Q: What is the starting design, and how does it sit on its target?

A: The target is a rhodanese from Bacteriovoracales, possibly a single domain of it, and the binder is a nanobody, numbered sequentially along its chain. All structures and binding outcomes here come from computation, not measurement.

Target: MHKVSSKEIAKDLAQGKIILIDVREKDEIQAGMIKDAHWFALSKFKANPSWKEEFKKLTKGKEILLYCRSGARSGRVKEILEKEGISAKNIGGYMHLKDQLPTTK

Starting binder: EVQLVESGGGLVQAGGSLRLSCAASGSNFSGHSMRWYRQAPGKQRELVASILASGVIYYVDSVKGRFTISRDNAENTLYLQMNSLKPEDTAVYYCWDSDPYGLGLEYWGQGTQVTVSS

The predicted pose of the binder on its target:
């Protein structure tokens, strides 16, 4: 699991260098998510083959950082992306990140 | 579904000031990351300034101390105050908005021309 500085994440987000992606499901993100993250649920990668076009648009030119509740789902998303030639980093779980980064709730 | 409309551009002498506005309609952008970009003739579009939903602000080095990004969430409006303008600031300035729930949608305004004469 890739460790990151909260100051570096904020700087890189503001510079447009990274995109932070929450791969949890709808009811989880409604209870709160990291501010400035984008929601792209794990289920989206399974249900609709057009996810590649949407995801590539969203992430074009940016380093991709993934998180979920604990890190397990974001690890699976990382594997899906690697099979498609897309590099991404798993930065773990919301439970830890919410203590370091601003949240919506 | 978000529409962004820039205004406030124009012709100004070097050393002068302009204030750009970007009015958003179609959704509330208070939880969004927003940015100003610019594109000079024959150049690639470049980031100028960002304001995150968290309140973190970034400026490209060439505009630090001269430009100020701000927003009014009640009015759904993003601003760029540009002071001490230089001819190299001449460009079309674009407002950018990213909807964190819109499944990868980024929204761009039509652009407003800023021309700085020497």
């Amino acid at each position: 699991m890739h460790k990151v500085s909260s100051k570096e994440i904020a700087k890189d987000l503001a510079q447009g260098k990274i995109i932070l992606i929450d791969v949890r499901e709808k009811d989880e993100i409604q209870a709160g998510m990291i501010k400035d993250a984008h929601w792209f649920a794990l289920s989206k990668f399974k249900a609709n083959p057009s996810w590649k076009e949407e995801f590539k648009k969203l992430t074009k030119g940016k380093e991709i950082l993934l998180y979920c509740r604990s890190g397990a789902r974001s690890g699976r998303v990382k594997e899906i992306l690697e099979k498609e030639g897309i590099s991404a980093k798993n930065i773990g779980g919301y439970m830890h990140l919410k203590d370091q980064l601003p949240t919506t709730k | 579904e978000v529409q962004l409309v820039e205004s406030g551009g124009g012709l100004v002498q070097a050393g002068g000031s302009l204030r750009l506005s970007c009015a958003a309609s179609g959704s509330n952008f208070s939880g969004h990351s927003m940015r100003w970009y610019r594109q000079a003739p024959g150049k690639q579009r470049e980031l100028v300034a960002s304001i995150l939903a968290s309140g973190v602000i970034y400026y490209v080095d060439s505009v630090k101390g001269r430009f100020t990004i701000s927003r009014d969430n009640a009015e759904n409006t993003l601003y760029l105050q540009m002071n001490s303008l230089k001819p190299e600031d001449t460009a079309v300035y674009y407002c950018w908005d990213s909807d964190p729930y819109g499944l990868g949608l980024e929204y761009w305004g039509q652009g407003t021309q800023v021309t700085v004469s020497s």

In CDR2, binder L52, V56 and Y58 cover a target helix carrying A10, L13, A14 and Q15. Binder S50 hydrogen-bonds to the backbone of target A14, while binder A53 and S54 bond to D36 in a target loop. In CDR3, binder P100 forms a backbone hydrogen bond with target strand residue W39, and binder Y101 rests against target I29 and M33.

Q: What happens in the first trial, with L52→G and L103→F?

A: Predicted affinity falls sharply, and the binder has no reliable placement. L52 lay against target L13, A14 and D36, and L103, in CDR3, against target K44. Glycine removes a side chain and phenylalanine adds bulk; either could be responsible.

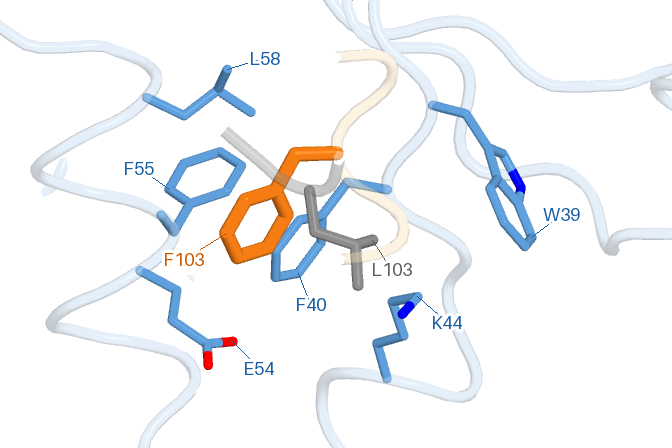
L103→F near target W39, K44 and E54, with the old side chain gray, the new one orange and target residues blue. Only one of the repeated predictions is pictured each time, with dashes for its possible hydrogen bonds; the text counts only contacts that most of the models share.

Q: And L52→R on its own?

A: It is predicted to be very harmful, leaving the binding mode uncertain. Arginine might seem a partner for target D36, but a long, charged side chain probably suits the nonpolar L13 and A14 poorly.

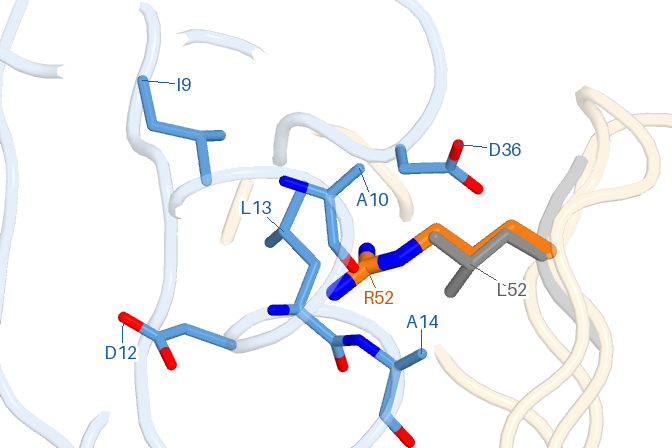
L52→R overlaid on the earlier pose, near target L13, A14 and D36.

Q: What about L52→A?

A: This too is predicted to diminish binding greatly, with no dependable pose. Alanine is nonpolar but short, which suggests that the position needs leucine's reach as well.

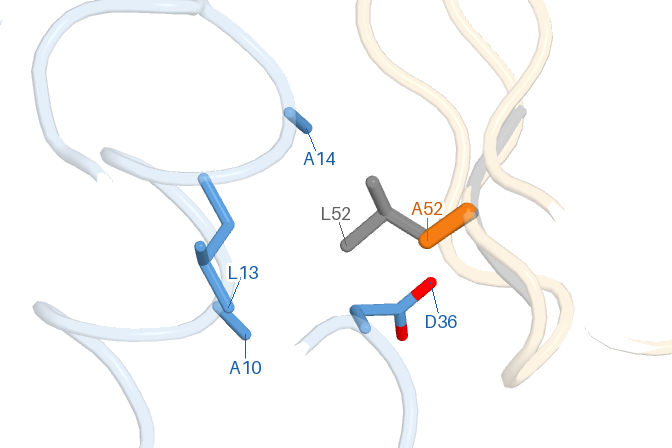
L52→A overlaid on the earlier pose, near target A10, L13, A14 and D36.

Q: How do R35→T and D99→Y fare together?

A: Predicted affinity drops steeply, and no convincing complex emerges. Binder R35, in CDR1, only grazed target L13 and G16, as D99, in CDR3, did target H38. Such light contacts don't explain the loss.

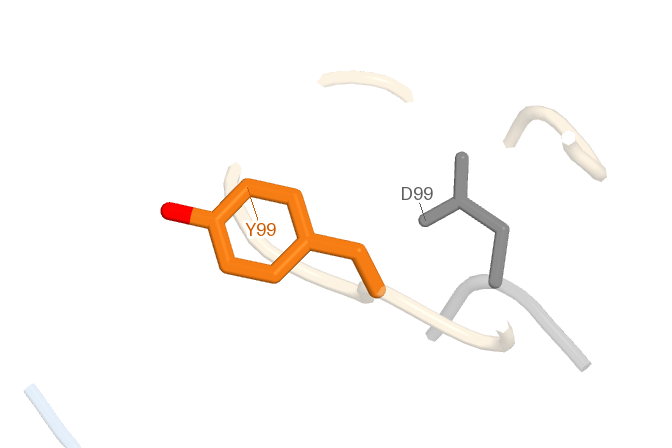
D99→Y, with no target residue close enough to draw.

Q: What do S33→N and S50→I do?

A: The pair is predicted to be very harmful, and the pose becomes unreliable. Binder S33, in CDR1, merely brushed target D36. Isoleucine cannot make S50's side-chain hydrogen bond to the target A14 backbone, a plausible cause, though not an isolated one.

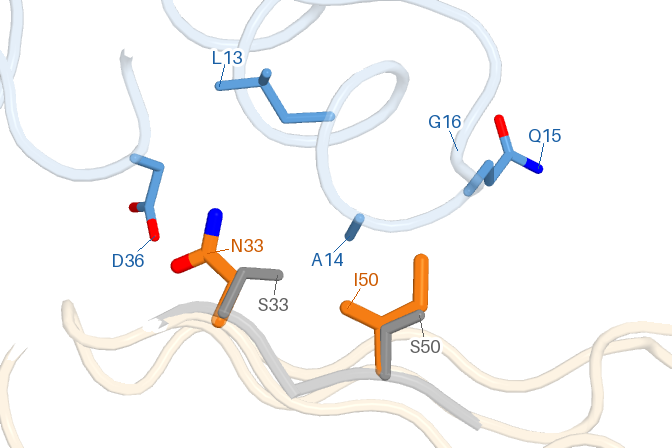
S33→N and S50→I overlaid on the earlier pose, near target L13, A14 and D36.

Q: And A53→G?

A: Predicted affinity falls a long way, with no clear docking. A53 bonds to target D36 through its backbone, which glycine retains, so added flexibility in the loop may be the trouble.

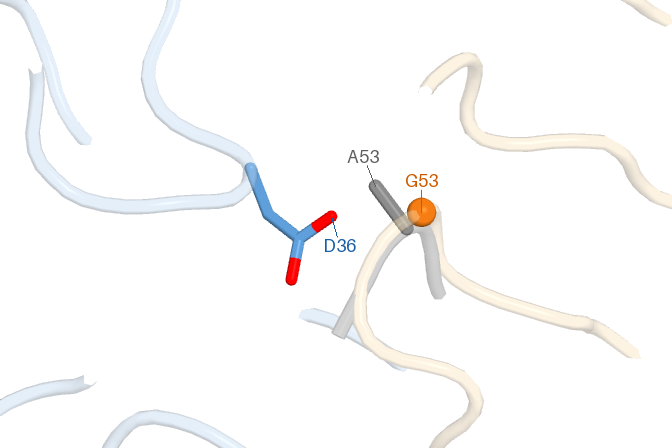
A53→G beside target D36.

Q: What comes of R35→K with P100→L?

A: They are predicted to diminish binding severely, leaving no trustworthy pose. Lysine keeps the charge of R35, near target L13 and G16. Leucine gives up the proline ring, which may hold CDR3 in shape for its backbone bond to target W39. The two effects cannot be separated.

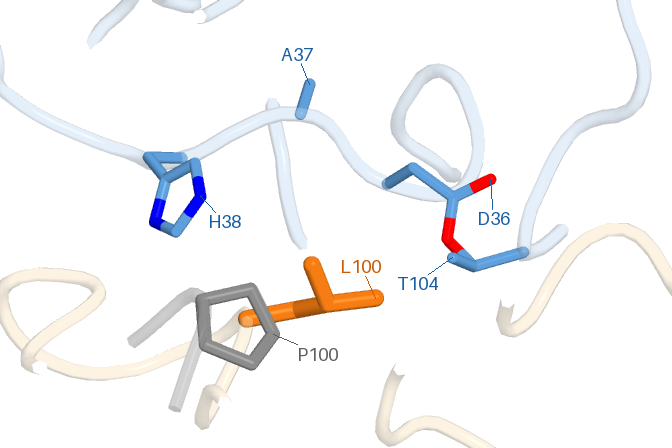
P100→L near target D36, A37 and H38.

Q: How about L52→Y with Y101→F?

A: Predicted affinity is again far lower, and the placement is doubtful. Position 101 loses only a hydroxyl near target I29 and M33. The large ring at 52 is the likelier cause, given that position's sensitivity.

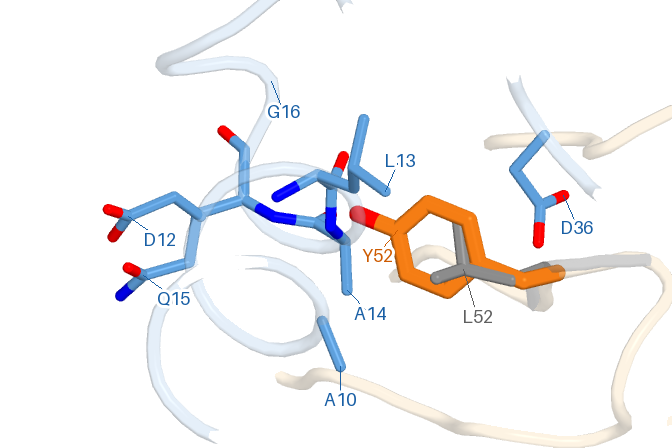
L52→Y overlaid on the earlier pose, near target L13, A14 and D36.

Q: What does A53→S bring?

A: It is predicted to be harmful. Serine keeps the backbone bond to target D36 and adds a side-chain bond, so the contacts don't explain the decline. An extra hydrogen bond need not repay the cost of shedding water. The starting design is still the running best.

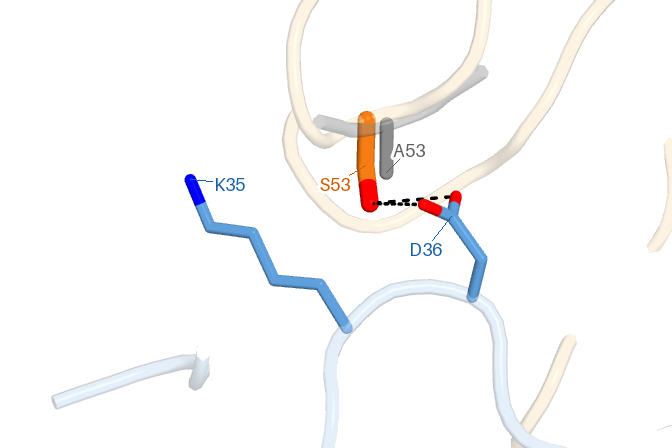
A53→S beside target K35 and D36.

Q: And S33→A with Y101→F?

A: Predicted affinity rises, and both replacements enter the running best. Binder A33 brushes target D36 as serine did, and F101 still meets target I29 and M33. Losing a hydroxyl may suit that nonpolar patch, though neither replacement can take sole credit. The result also points to L52→Y as the earlier problem.

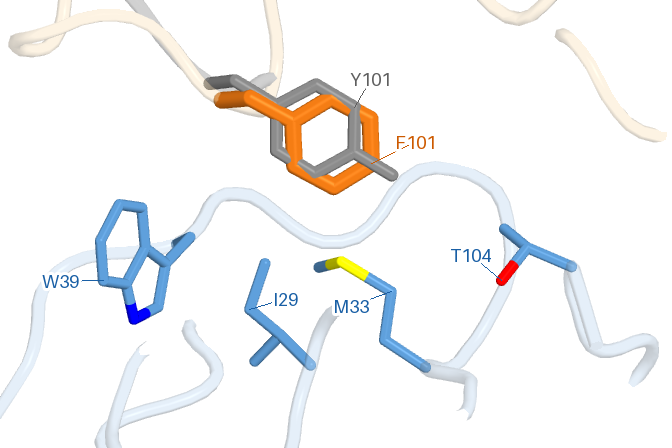
Y101→F near target I29, M33 and W39.

Q: Building on that, what about Y58→W and L105→E?

A: They are predicted to boost binding, and both carry forward. Tryptophan covers target A14 and Q15 as tyrosine did, perhaps more fully with its broader ring. Binder position 105, in CDR3, makes no lasting target contact before or after, though an indirect contribution is possible.

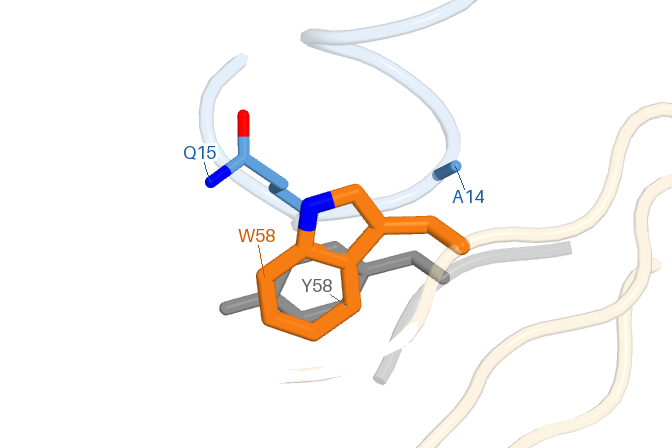
Y58→W beside target A14 and Q15.

Q: How does S50→N compare with this running best?

A: Predicted affinity falls heavily, and the pose is no longer credible. Serine sat against target A14 and bonded to its backbone. Asparagine can also donate hydrogen bonds but, like isoleucine, is larger, so space here is probably tight.

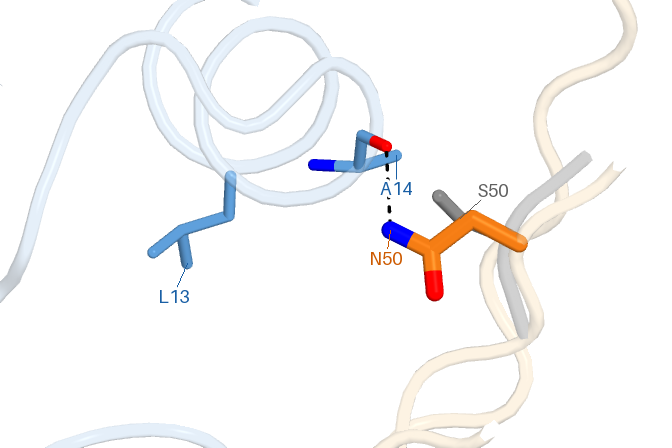
S50→N near target L13 and A14.

Q: And L52→H?

A: It is predicted to be very harmful, with no settled binding mode. In the running best, leucine touches target A10, L13, A14 and D36. A flat, polar ring apparently cannot fill that site the same way.

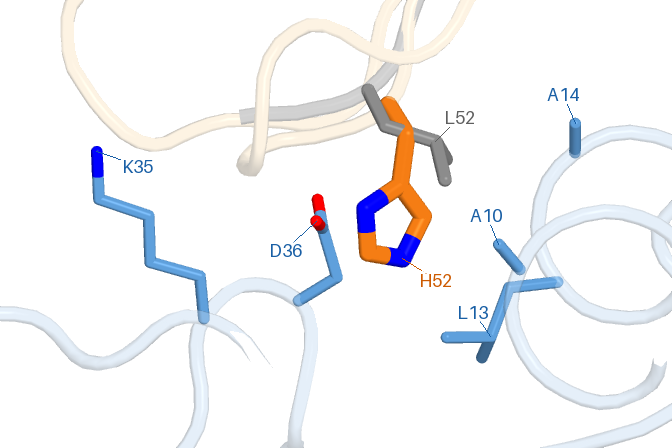
L52→H overlaid on the earlier pose, near target A10, L13, A14 and D36.

Q: What follows from A33→M with S98→D?

A: The pair is predicted to diminish binding and is not kept. Methionine reaches target L13 and D36, where alanine only skimmed D36. In CDR3, aspartate hydrogen-bonds to target H38, which S98 by now only grazes. Binder R35 gains a bond to the target L13 backbone, but binder S54 loses its side-chain bond to target D36. That loss may outweigh the gains.

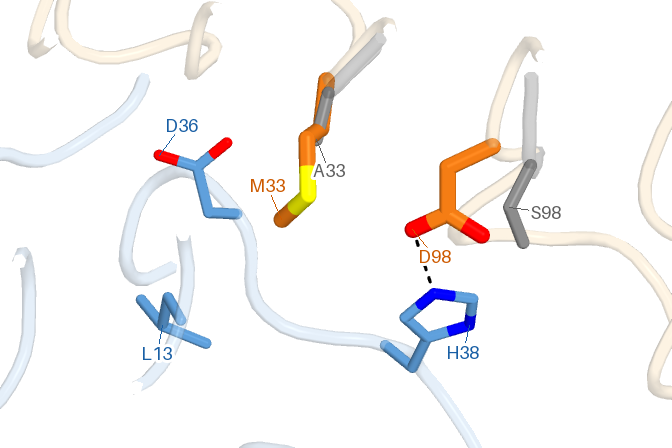
A33→M and S98→D near target L13, D36 and H38.

Q: What about V56→F?

A: Predicted affinity rises, giving a new running best. Valine reached only target A10, whereas phenylalanine spans A10, K11 and A14. The small alanines probably leave room for a ring to lie along the helix, against the hydrocarbon stretch of the lysine.

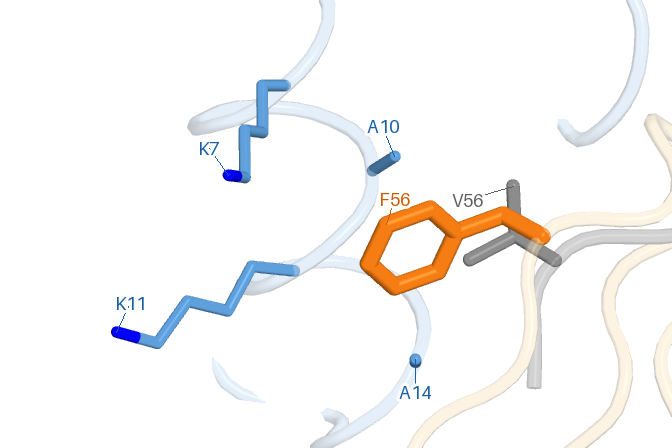
V56→F near target K7, A10, K11 and A14.

Q: And F56→V together with L103→I?

A: This is predicted to be harmful, so neither replacement stays. Valine gives up target K11 and A14, retaining only A10. Binder position 103, now beside target E54, touches it with either side chain. Losing the ring is the likelier explanation.

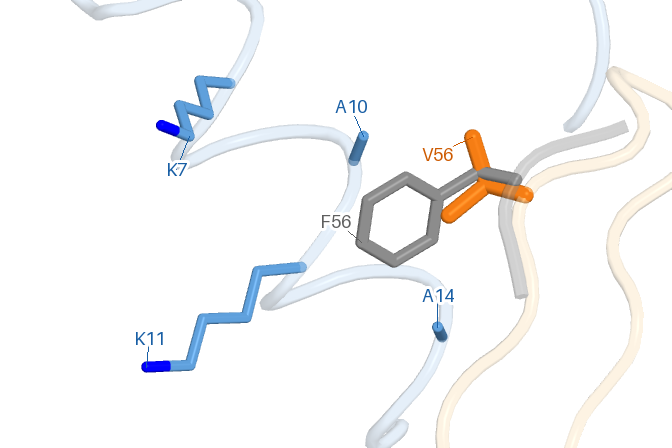
F56→V near target K7, A10, K11 and A14.

Q: What does F56→Y do?

A: It is predicted to be harmless, with binding about unchanged. Tyrosine covers the same target A10, K11 and A14, suggesting that the ring matters and the hydroxyl adds little. The running best keeps phenylalanine.

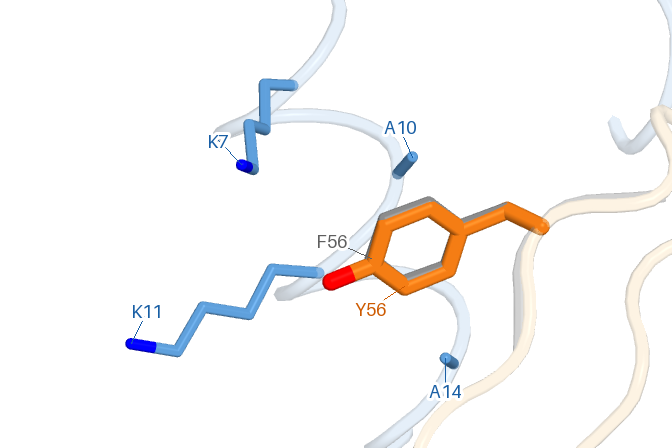
F56→Y near target K7, A10, K11 and A14.

Q: Which design is best overall?

A: The one carrying S33→A, V56→F, Y58→W, Y101→F and L105→E. It is predicted to bind far better than the start, with a confidently modelled interface.

Final binder: EVQLVESGGGLVQAGGSLRLSCAASGSNFSGHAMRWYRQAPGKQRELVASILASGFIWYVDSVKGRFTISRDNAENTLYLQMNSLKPEDTAVYYCWDSDPFGLGEEYWGQGTQVTVSS

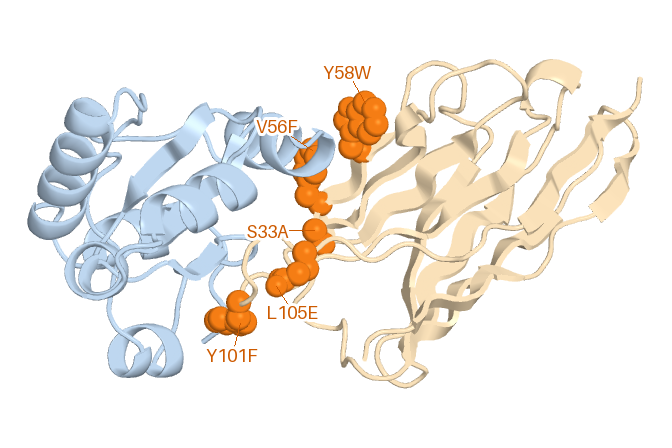
The final complex, with the target pale blue, the binder pale orange and the side chains that differ from the start as orange spheres.

Q: What does this target want from a binder?

A: Along the target helix from A10 to Q15, the predictions favor leucine at binder position 52, a small serine at 50 bonding to the backbone, and phenylalanine or tyrosine at 56. Tryptophan at 58 is favored in combination with E105. At target D36, they favor alanine at binder position 53, with backbone bonds from both 53 and 54. In CDR3, the favored design uses the backbone of P100 and G102 to bond to the target's H38–W39 strand, and sets F101, introduced alongside A33, against target I29, M33 and W39.

The predictions argue against smaller, charged or aromatic residues at binder position 52, larger ones at 50, and glycine or serine at 53. Binder R35, D99 and P100 are safest left alone, although they change only in paired trials. Broader nonpolar coverage of the helix looks more rewarding than extra hydrogen bonds.